# Designing a nanobody against an MmcQ/YjbR family protein

The target, a MmcQ/YjbR family DNA-binding protein from Eubacteriales: MNQYPWLDEVLQSKKGCAKDYKAEWGWWRYQVGGKMFAATCQPGPEHKGYDQRELLTLKCEPALAELLRAEYPDIVPGFYTDKRHWISVFLDGAVPDDVLRGLCDRSYALVFGKLTKKLQRAIEAEAT

The starting nanobody, and first lead: EVQLVESGGGLVQAGGSLRLSCVASGIGPALNVPAWYRQPPGNERDWVATIMTKGIGYADSVKGRFTVSRDNAKNTLYLQMNSLEPEDTATYYCWDILRNIWGQGTLVTVSS

A model of the two together, with the target as the first chain:
Amino acid sequence: MNQYPWLDEVLQSKKGCAKDYKAEWGWWRYQVGGKMFAATCQPGPEHKGYDQRELLTLKCEPALAELLRAEYPDIVPGFYTDKRHWISVFLDGAVPDDVLRGLCDRSYALVFGKLTKKLQRAIEAEAT
Amino acid sequence: EVQLVESGGGLVQAGGSLRLSCVASGIGPALNVPAWYRQPPGNERDWVATIMTKGIGYADSVKGRFTVSRDNAKNTLYLQMNSLEPEDTATYYCWDILRNIWGQGTLVTVSS
Repeated sequence: MNQYPWLDEVLQSKKGCAKDYKAEWGWWRYQVGGKMFAATCQPGPEHKGYDQRELLTLKCEPALAELLRAEYPDIVPGFYTDKRHWISVFLDGAVPDDVLRGLCDRSYALVFGKLTKKLQRAIEAEAT
Repeated sequence: EVQLVESGGGLVQAGGSLRLSCVASGIGPALNVPAWYRQPPGNERDWVATIMTKGIGYADSVKGRFTVSRDNAKNTLYLQMNSLEPEDTATYYCWDILRNIWGQGTLVTVSS
């Protein structure tokens, strides 16, 4: 059961966000400039350590990711992603709302910041 | 309503030191899960340091030179920056992850 009913709306509200469904893995992806900044999925039982719980996967700086995983039991290494630069958050867990909102914002900013300057400007212009 | 205000930035020679402050103002709880970021000119914001319940973390580029601390009585997060290098030139921001708020930033310029 998802403890964050606001999540989908907040992710889609990010400037230039495109949401799609990857049927091959059962993932909802949230992309900006063609790059994923968030995904939700529910891993199957073959994926030990995820307990078949619904996940939100986000990009994060490696050293901060280590600290977050030590601080919050419901933050784990990113599912099917680069474990150094991604974290997964159990959506039935207890990470505080404001923490998760901040992590969503941070993931978007990291991915957006790696886009070309031309694409960044185009996306920002759409919001005005 | 809580606001974060950074201060202590300025121009300093390479090898010098600066101490940045981030003061939380307004009514409510003090800083929670405080972090420092920096944005070099023309680049994205990079994580610098975080102080949490279970530990303190630093980016590799600043380990041994920077020290983060906080004074809960003053609602203030500090960043002591020693042995500054021109590559440390950036606008420094504090971030309260629990409230998802940022300060306005303070500019640090390190001349060679």

The site is largely helical, with a hydrophobic patch (target L64, L67, L68 and V99) and charged residues such as E61, E71, D105 and R106. The nanobody meets it with CDR2, CDR3 and framework residues. Numbering is sequential along each chain, with no antibody scheme applied. All structures and outcomes here are computed, and none is measured in the lab.

## 1. T53S

T53S removes a methyl group from a CDR2 threonine that hydrogen-bonds to target E71. This binder is predicted to bind about as strongly as the current lead, which stays. Serine bonds to E71 through both side chain and backbone, so the methyl seems dispensable. Backbone bonds from binder G42 and R45 to target K117 and R106 disappear without evident cost.

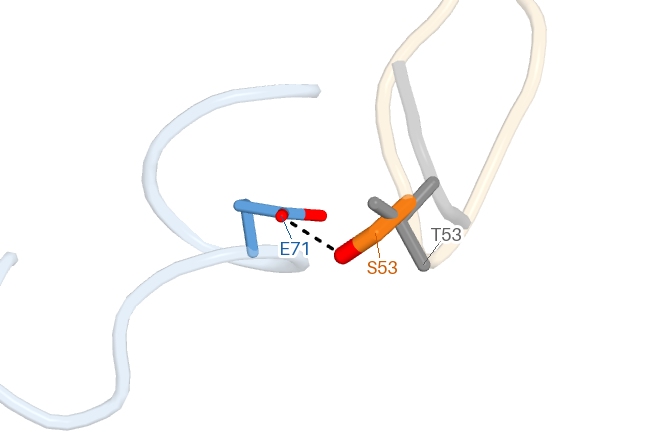
T53S beside target E71, with the old side chain gray, the new one orange and target residues blue. Throughout, dashed lines are the polar contacts of just the one model drawn; the text goes by what most predictions agree on, which may be fewer bonds.

## 2. N100Y

Binder N100, in CDR3, rests against target G102 and hydrogen-bonds to D105. With N100Y in place, predicted binding falls. No reliable pose emerges, perhaps because a ring is too bulky for a spot so close to the target helix.

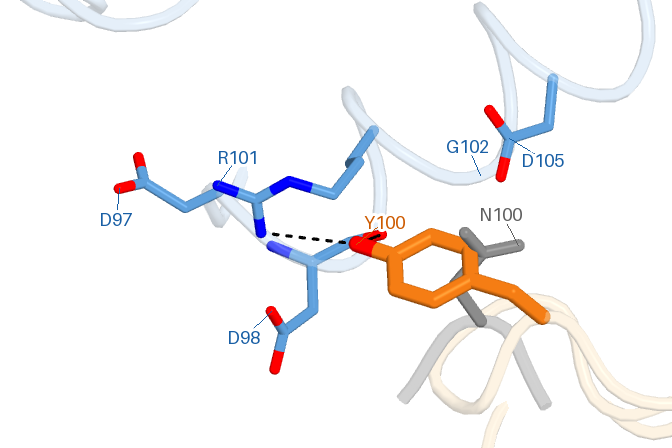
N100Y with target D98, R101, G102 and D105.

## 3. M52K

M52K replaces a CDR2 methionine lying against target L67, L68 and E71. The variant's predicted affinity decreases, and its placement becomes uncertain. Lysine could in principle pair with E71, but burying a charge against two leucines probably costs more.

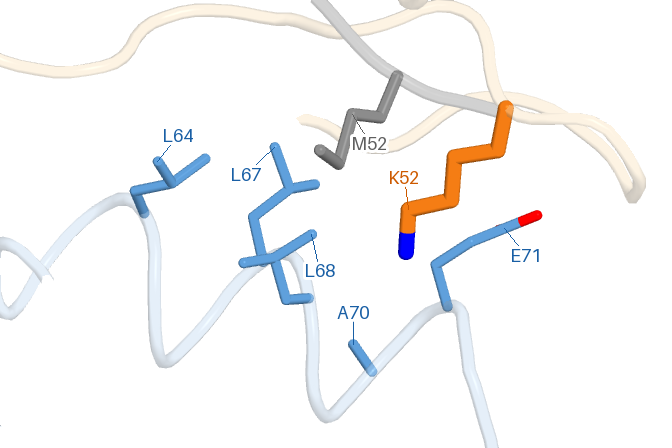
M52K with target L64, L67, L68, A70 and E71.

## 4. N100Q

N100Q lengthens by one carbon the binder side chain that touches target G102 and D105. This binder is expected to bind more weakly than the current lead, and has no dependable pose. Since the amide is preserved, length appears to matter.

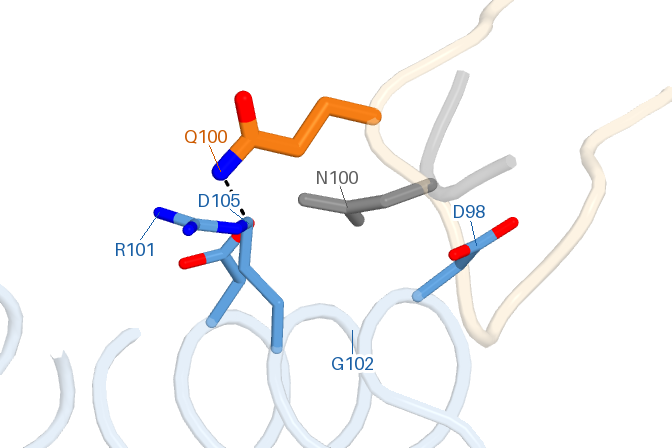
N100Q with target D98, R101, G102 and D105.

## 5. N100R

N100R puts a positive charge in place of the asparagine bonded to target D105. Modelled binding falls, again without a trustworthy pose. Tyrosine, glutamine and arginine differ chemically but are all larger than asparagine, which suggests limited room.

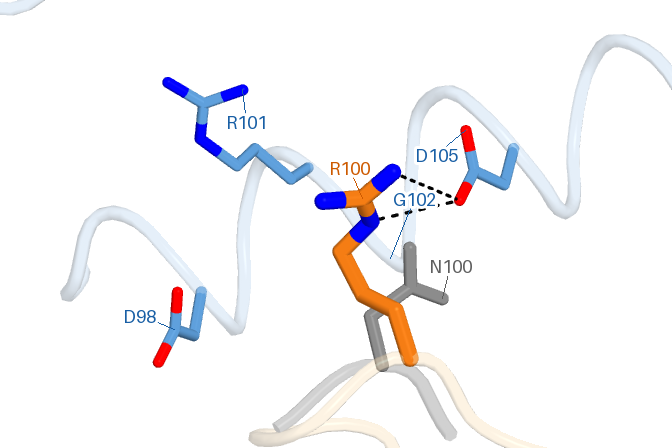
N100R with target D98, R101, G102 and D105.

## 6. T53K

T53K exchanges the binder hydroxyl bonded to target E71 for a long, positive side chain. Predicted affinity is roughly maintained, and the lead is unchanged. Lysine only grazes E71 and forms no salt bridge, so the threonine's bond seems not to be essential.

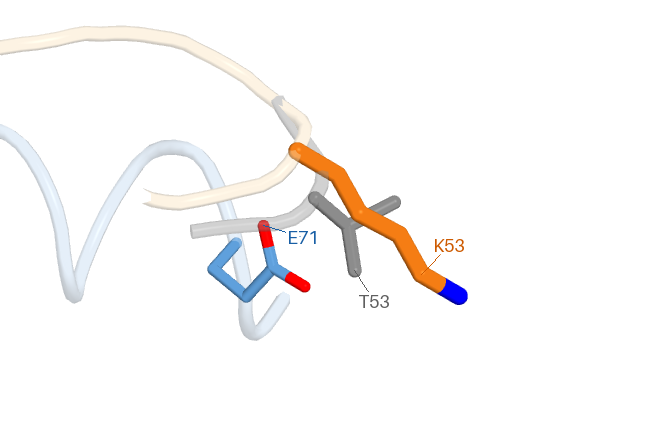
T53K beside target E71.

## 7. I97H

I97H replaces a CDR3 isoleucine that sits against target V99 and L103. This binder is predicted to bind more weakly than the current lead. Its pose is unresolved, but a polar ring is plausibly a poor match for these hydrophobic neighbours.

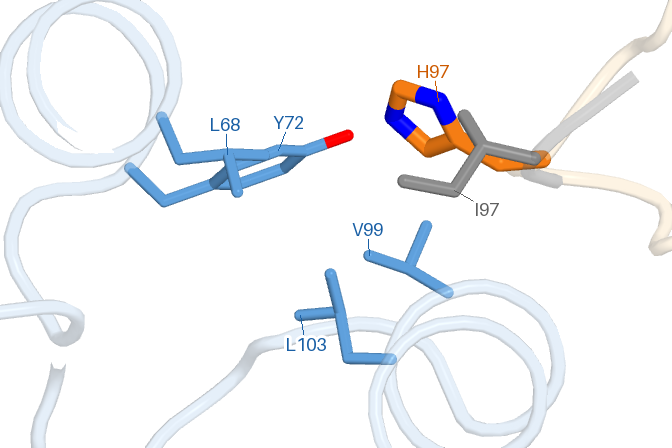
I97H with target L68, Y72, V99 and L103.

## 8. L98G

Binder L98, in CDR3, leans on target P96 and V99. With L98G in place, predicted binding rises, and this design becomes the current lead. Glycine merely brushes target D98, while binder G42 loses its bond to target K117 and binder N100 its packing on target G102. Contacts do not explain the gain; glycine may let the loop settle with less strain.

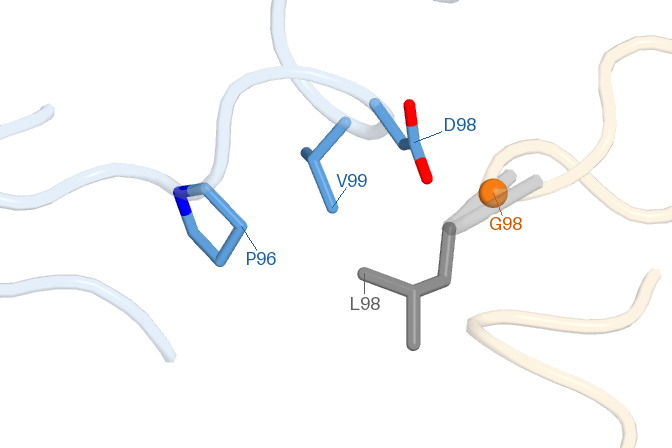
L98G with target P96, D98 and V99.

## 9. A30S

A30S adds a hydroxyl to a CDR1 residue with no consistent target contact. The variant's computed affinity decreases. Serine makes no lasting contact either, so the interface offers no explanation.

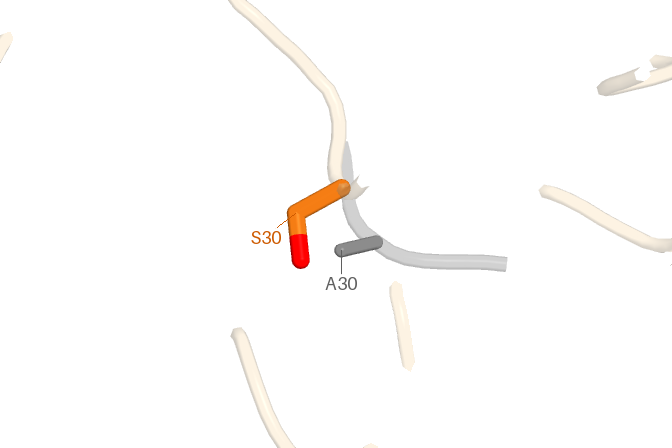
A30S, with no target residue near enough to be drawn.

## 10. G98R

G98R gives a long, positive side chain to the binder glycine that skims target D98. This binder is expected to bind more weakly than the current lead. Arginine does form a salt bridge with target D98 and packs against it and V99, but these contacts apparently do not repay the loss of glycine.

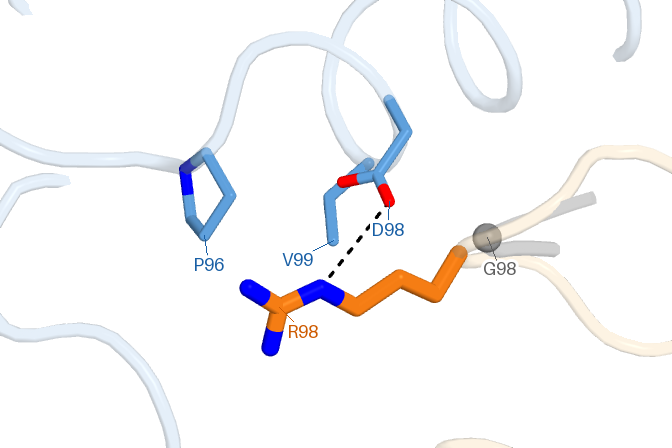
G98R with target P96, D98 and V99.

## 11. G98S

G98S adds only a small side chain to that same glycine near target D98. Predicted binding falls, although serine rests against the aspartate. Leucine, arginine and serine all trail glycine, which suggests that backbone freedom matters more here than contact.

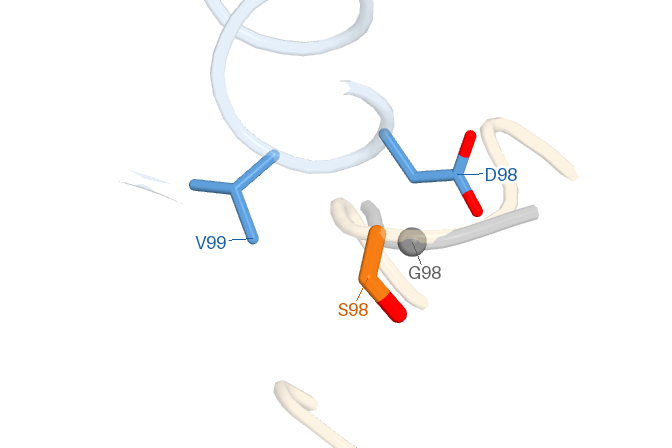
G98S with target D98 and V99.

## 12. K54H

K54H replaces a CDR2 lysine that lies against target A70 and E71, bonding to A70's backbone and, through its own backbone, to E71. Modelled affinity decreases. Histidine keeps the packing and adds a bond to E71, and binder N100 regains target G102, but the bond to A70 is gone. Losing that bond or the positive charge may be responsible.

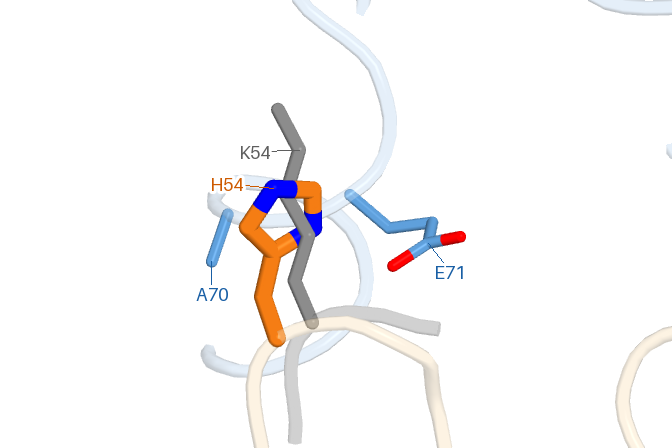
K54H with target A70 and E71.

## 13. W95F

W95F shrinks a CDR3 tryptophan that packs against target R106 in the current lead. This binder is predicted to bind about as strongly, and the lead keeps tryptophan. Phenylalanine also lies against R106, so a smaller ring seems sufficient, though binder I97 loses touch with target L103.

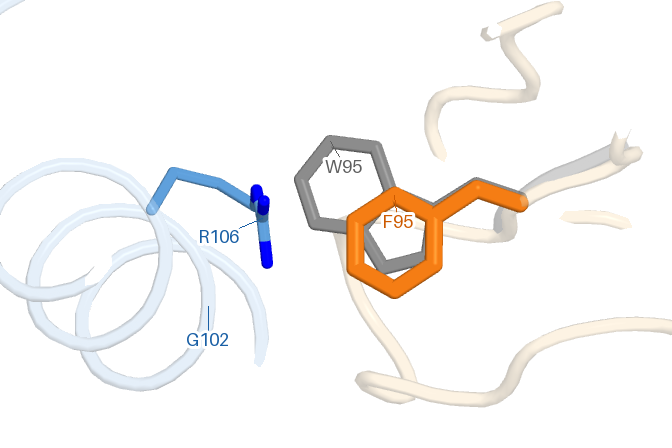
W95F with target G102 and R106.

## 14. K54E

K54E reverses the charge of the binder lysine touching target A70 and E71. Computed binding falls. Glutamate loses the bond to A70's backbone and puts a negative charge near E71, while binder N100 again recovers target G102. Repulsion probably contributes, though histidine's result suggests that losing lysine is costly in itself.

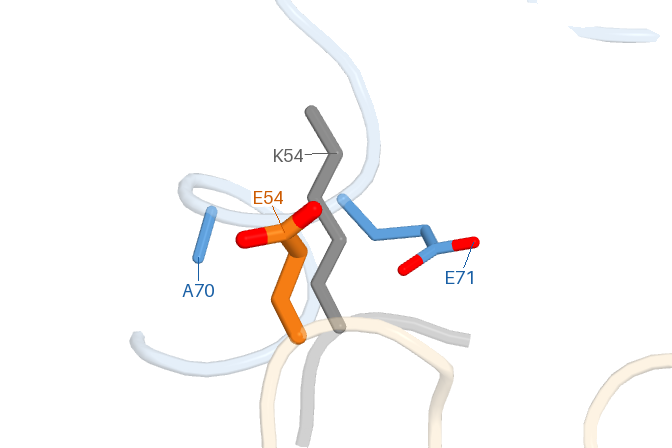
K54E with target A70 and E71.

## 15. I97M

I97M replaces the binder isoleucine, which now touches only target L103, with an unbranched hydrophobic residue. Predicted affinity increases, making L98G/I97M the current lead. Methionine contacts target L68 and V99, and its flexibility probably suits this patch better than branched isoleucine or polar histidine. Binder G42 regains its bond to target K117, and binder N100 trades its bond to target D105 for packing on D98.

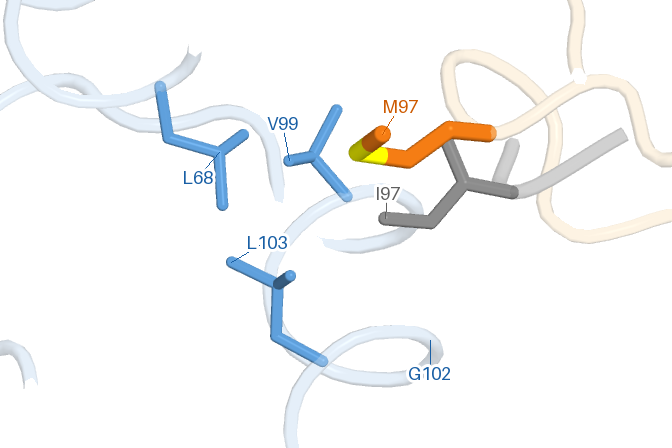
I97M with target L68, V99, G102 and L103.

## 16. V33N

V33N puts an amide in place of a CDR1 valine that scarcely reaches target Y72. This binder is predicted to bind far more strongly than the current lead and takes its place. Asparagine hydrogen-bonds to target E71 and Y72, and binder T50 picks up packing on target L67. The amide likely anchors CDR1 to polar groups that valine's side chain cannot bond with.

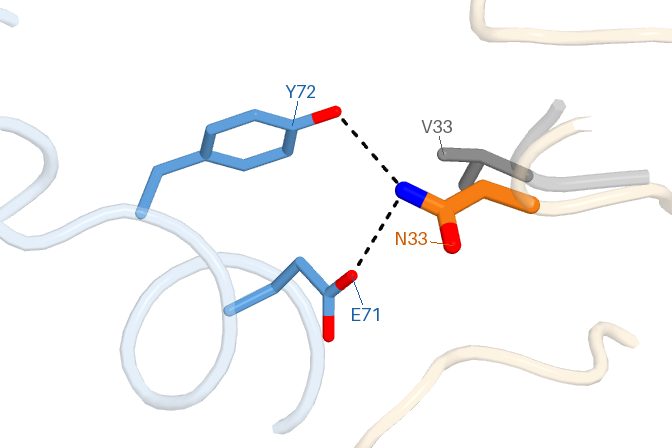
V33N with target E71 and Y72.

## 17. T53S

T53S is now applied to V33N/I97M/L98G, where the threonine bonds to target E71 through side chain and backbone. Predicted binding stays about level, so threonine remains. Serine keeps both bonds. Binder K54 loses its bond to target A70 at no clear cost, suggesting that the lysine's value goes beyond that bond.

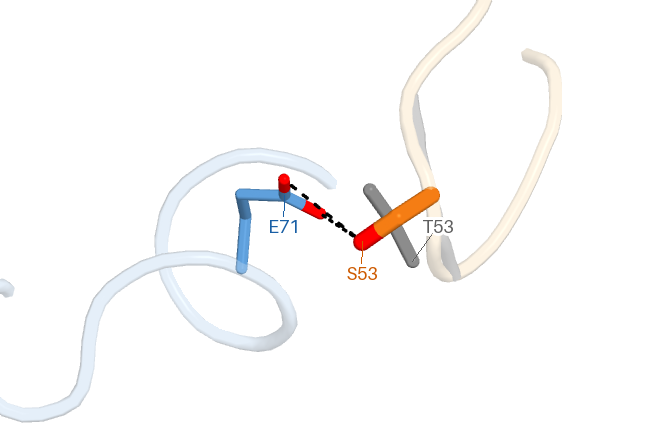
T53S beside target E71.

## 18. G57Y

G57Y places a large ring on a CDR2 glycine in faint contact with target L67. The variant's predicted affinity decreases sharply. Tyrosine packs against L67, but binder N43 loses its bond to target K117, and binder E44 moves away from target F112 and E124. The ring may wedge the nanobody out of position, disturbing distant framework contacts.

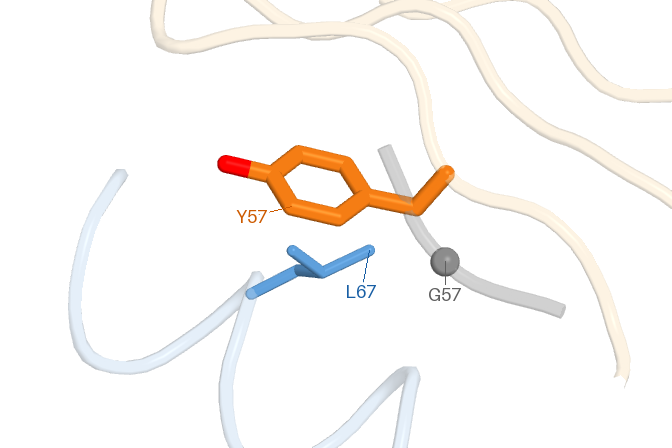
G57Y beside target L67.

## The final design

The best design overall is V33N/I97M/L98G: EVQLVESGGGLVQAGGSLRLSCVASGIGPALNNPAWYRQPPGNERDWVATIMTKGIGYADSVKGRFTVSRDNAKNTLYLQMNSLEPEDTATYYCWDMGRNIWGQGTLVTVSS

It has a confidently modelled interface and is predicted to bind far more strongly than the starting nanobody.

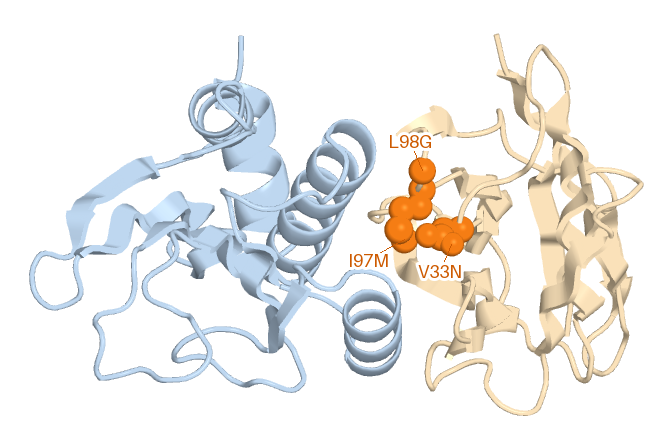
The final complex, with the target pale blue, the binder pale orange and the side chains that differ from the start as orange spheres.

## What this target wants

The predictions favor hydrophobic side chains over target L64, L67, L68 and V99, especially methionines at binder positions 52 and 97. Target E71 and Y72 call for hydrogen-bonding partners, with binder N33 giving the largest predicted gain. Nearby, binder position 54 does best with lysine, while 53 accepts threonine, serine or lysine.

Either tryptophan or phenylalanine at binder position 95 suits target R106. Binder framework residues Y37, G42, N43, E44, W47 and W102 complete the modelled interface, though their importance is untested.

The predictions also favor glycine at binder positions 57 and 98, asparagine at 100 and alanine at 30. They argue against lysine at 52, histidine at 97, glutamate or histidine at 54, a bulky ring at 57 and larger side chains at 100. An added contact, even a salt bridge, does not by itself improve predicted binding.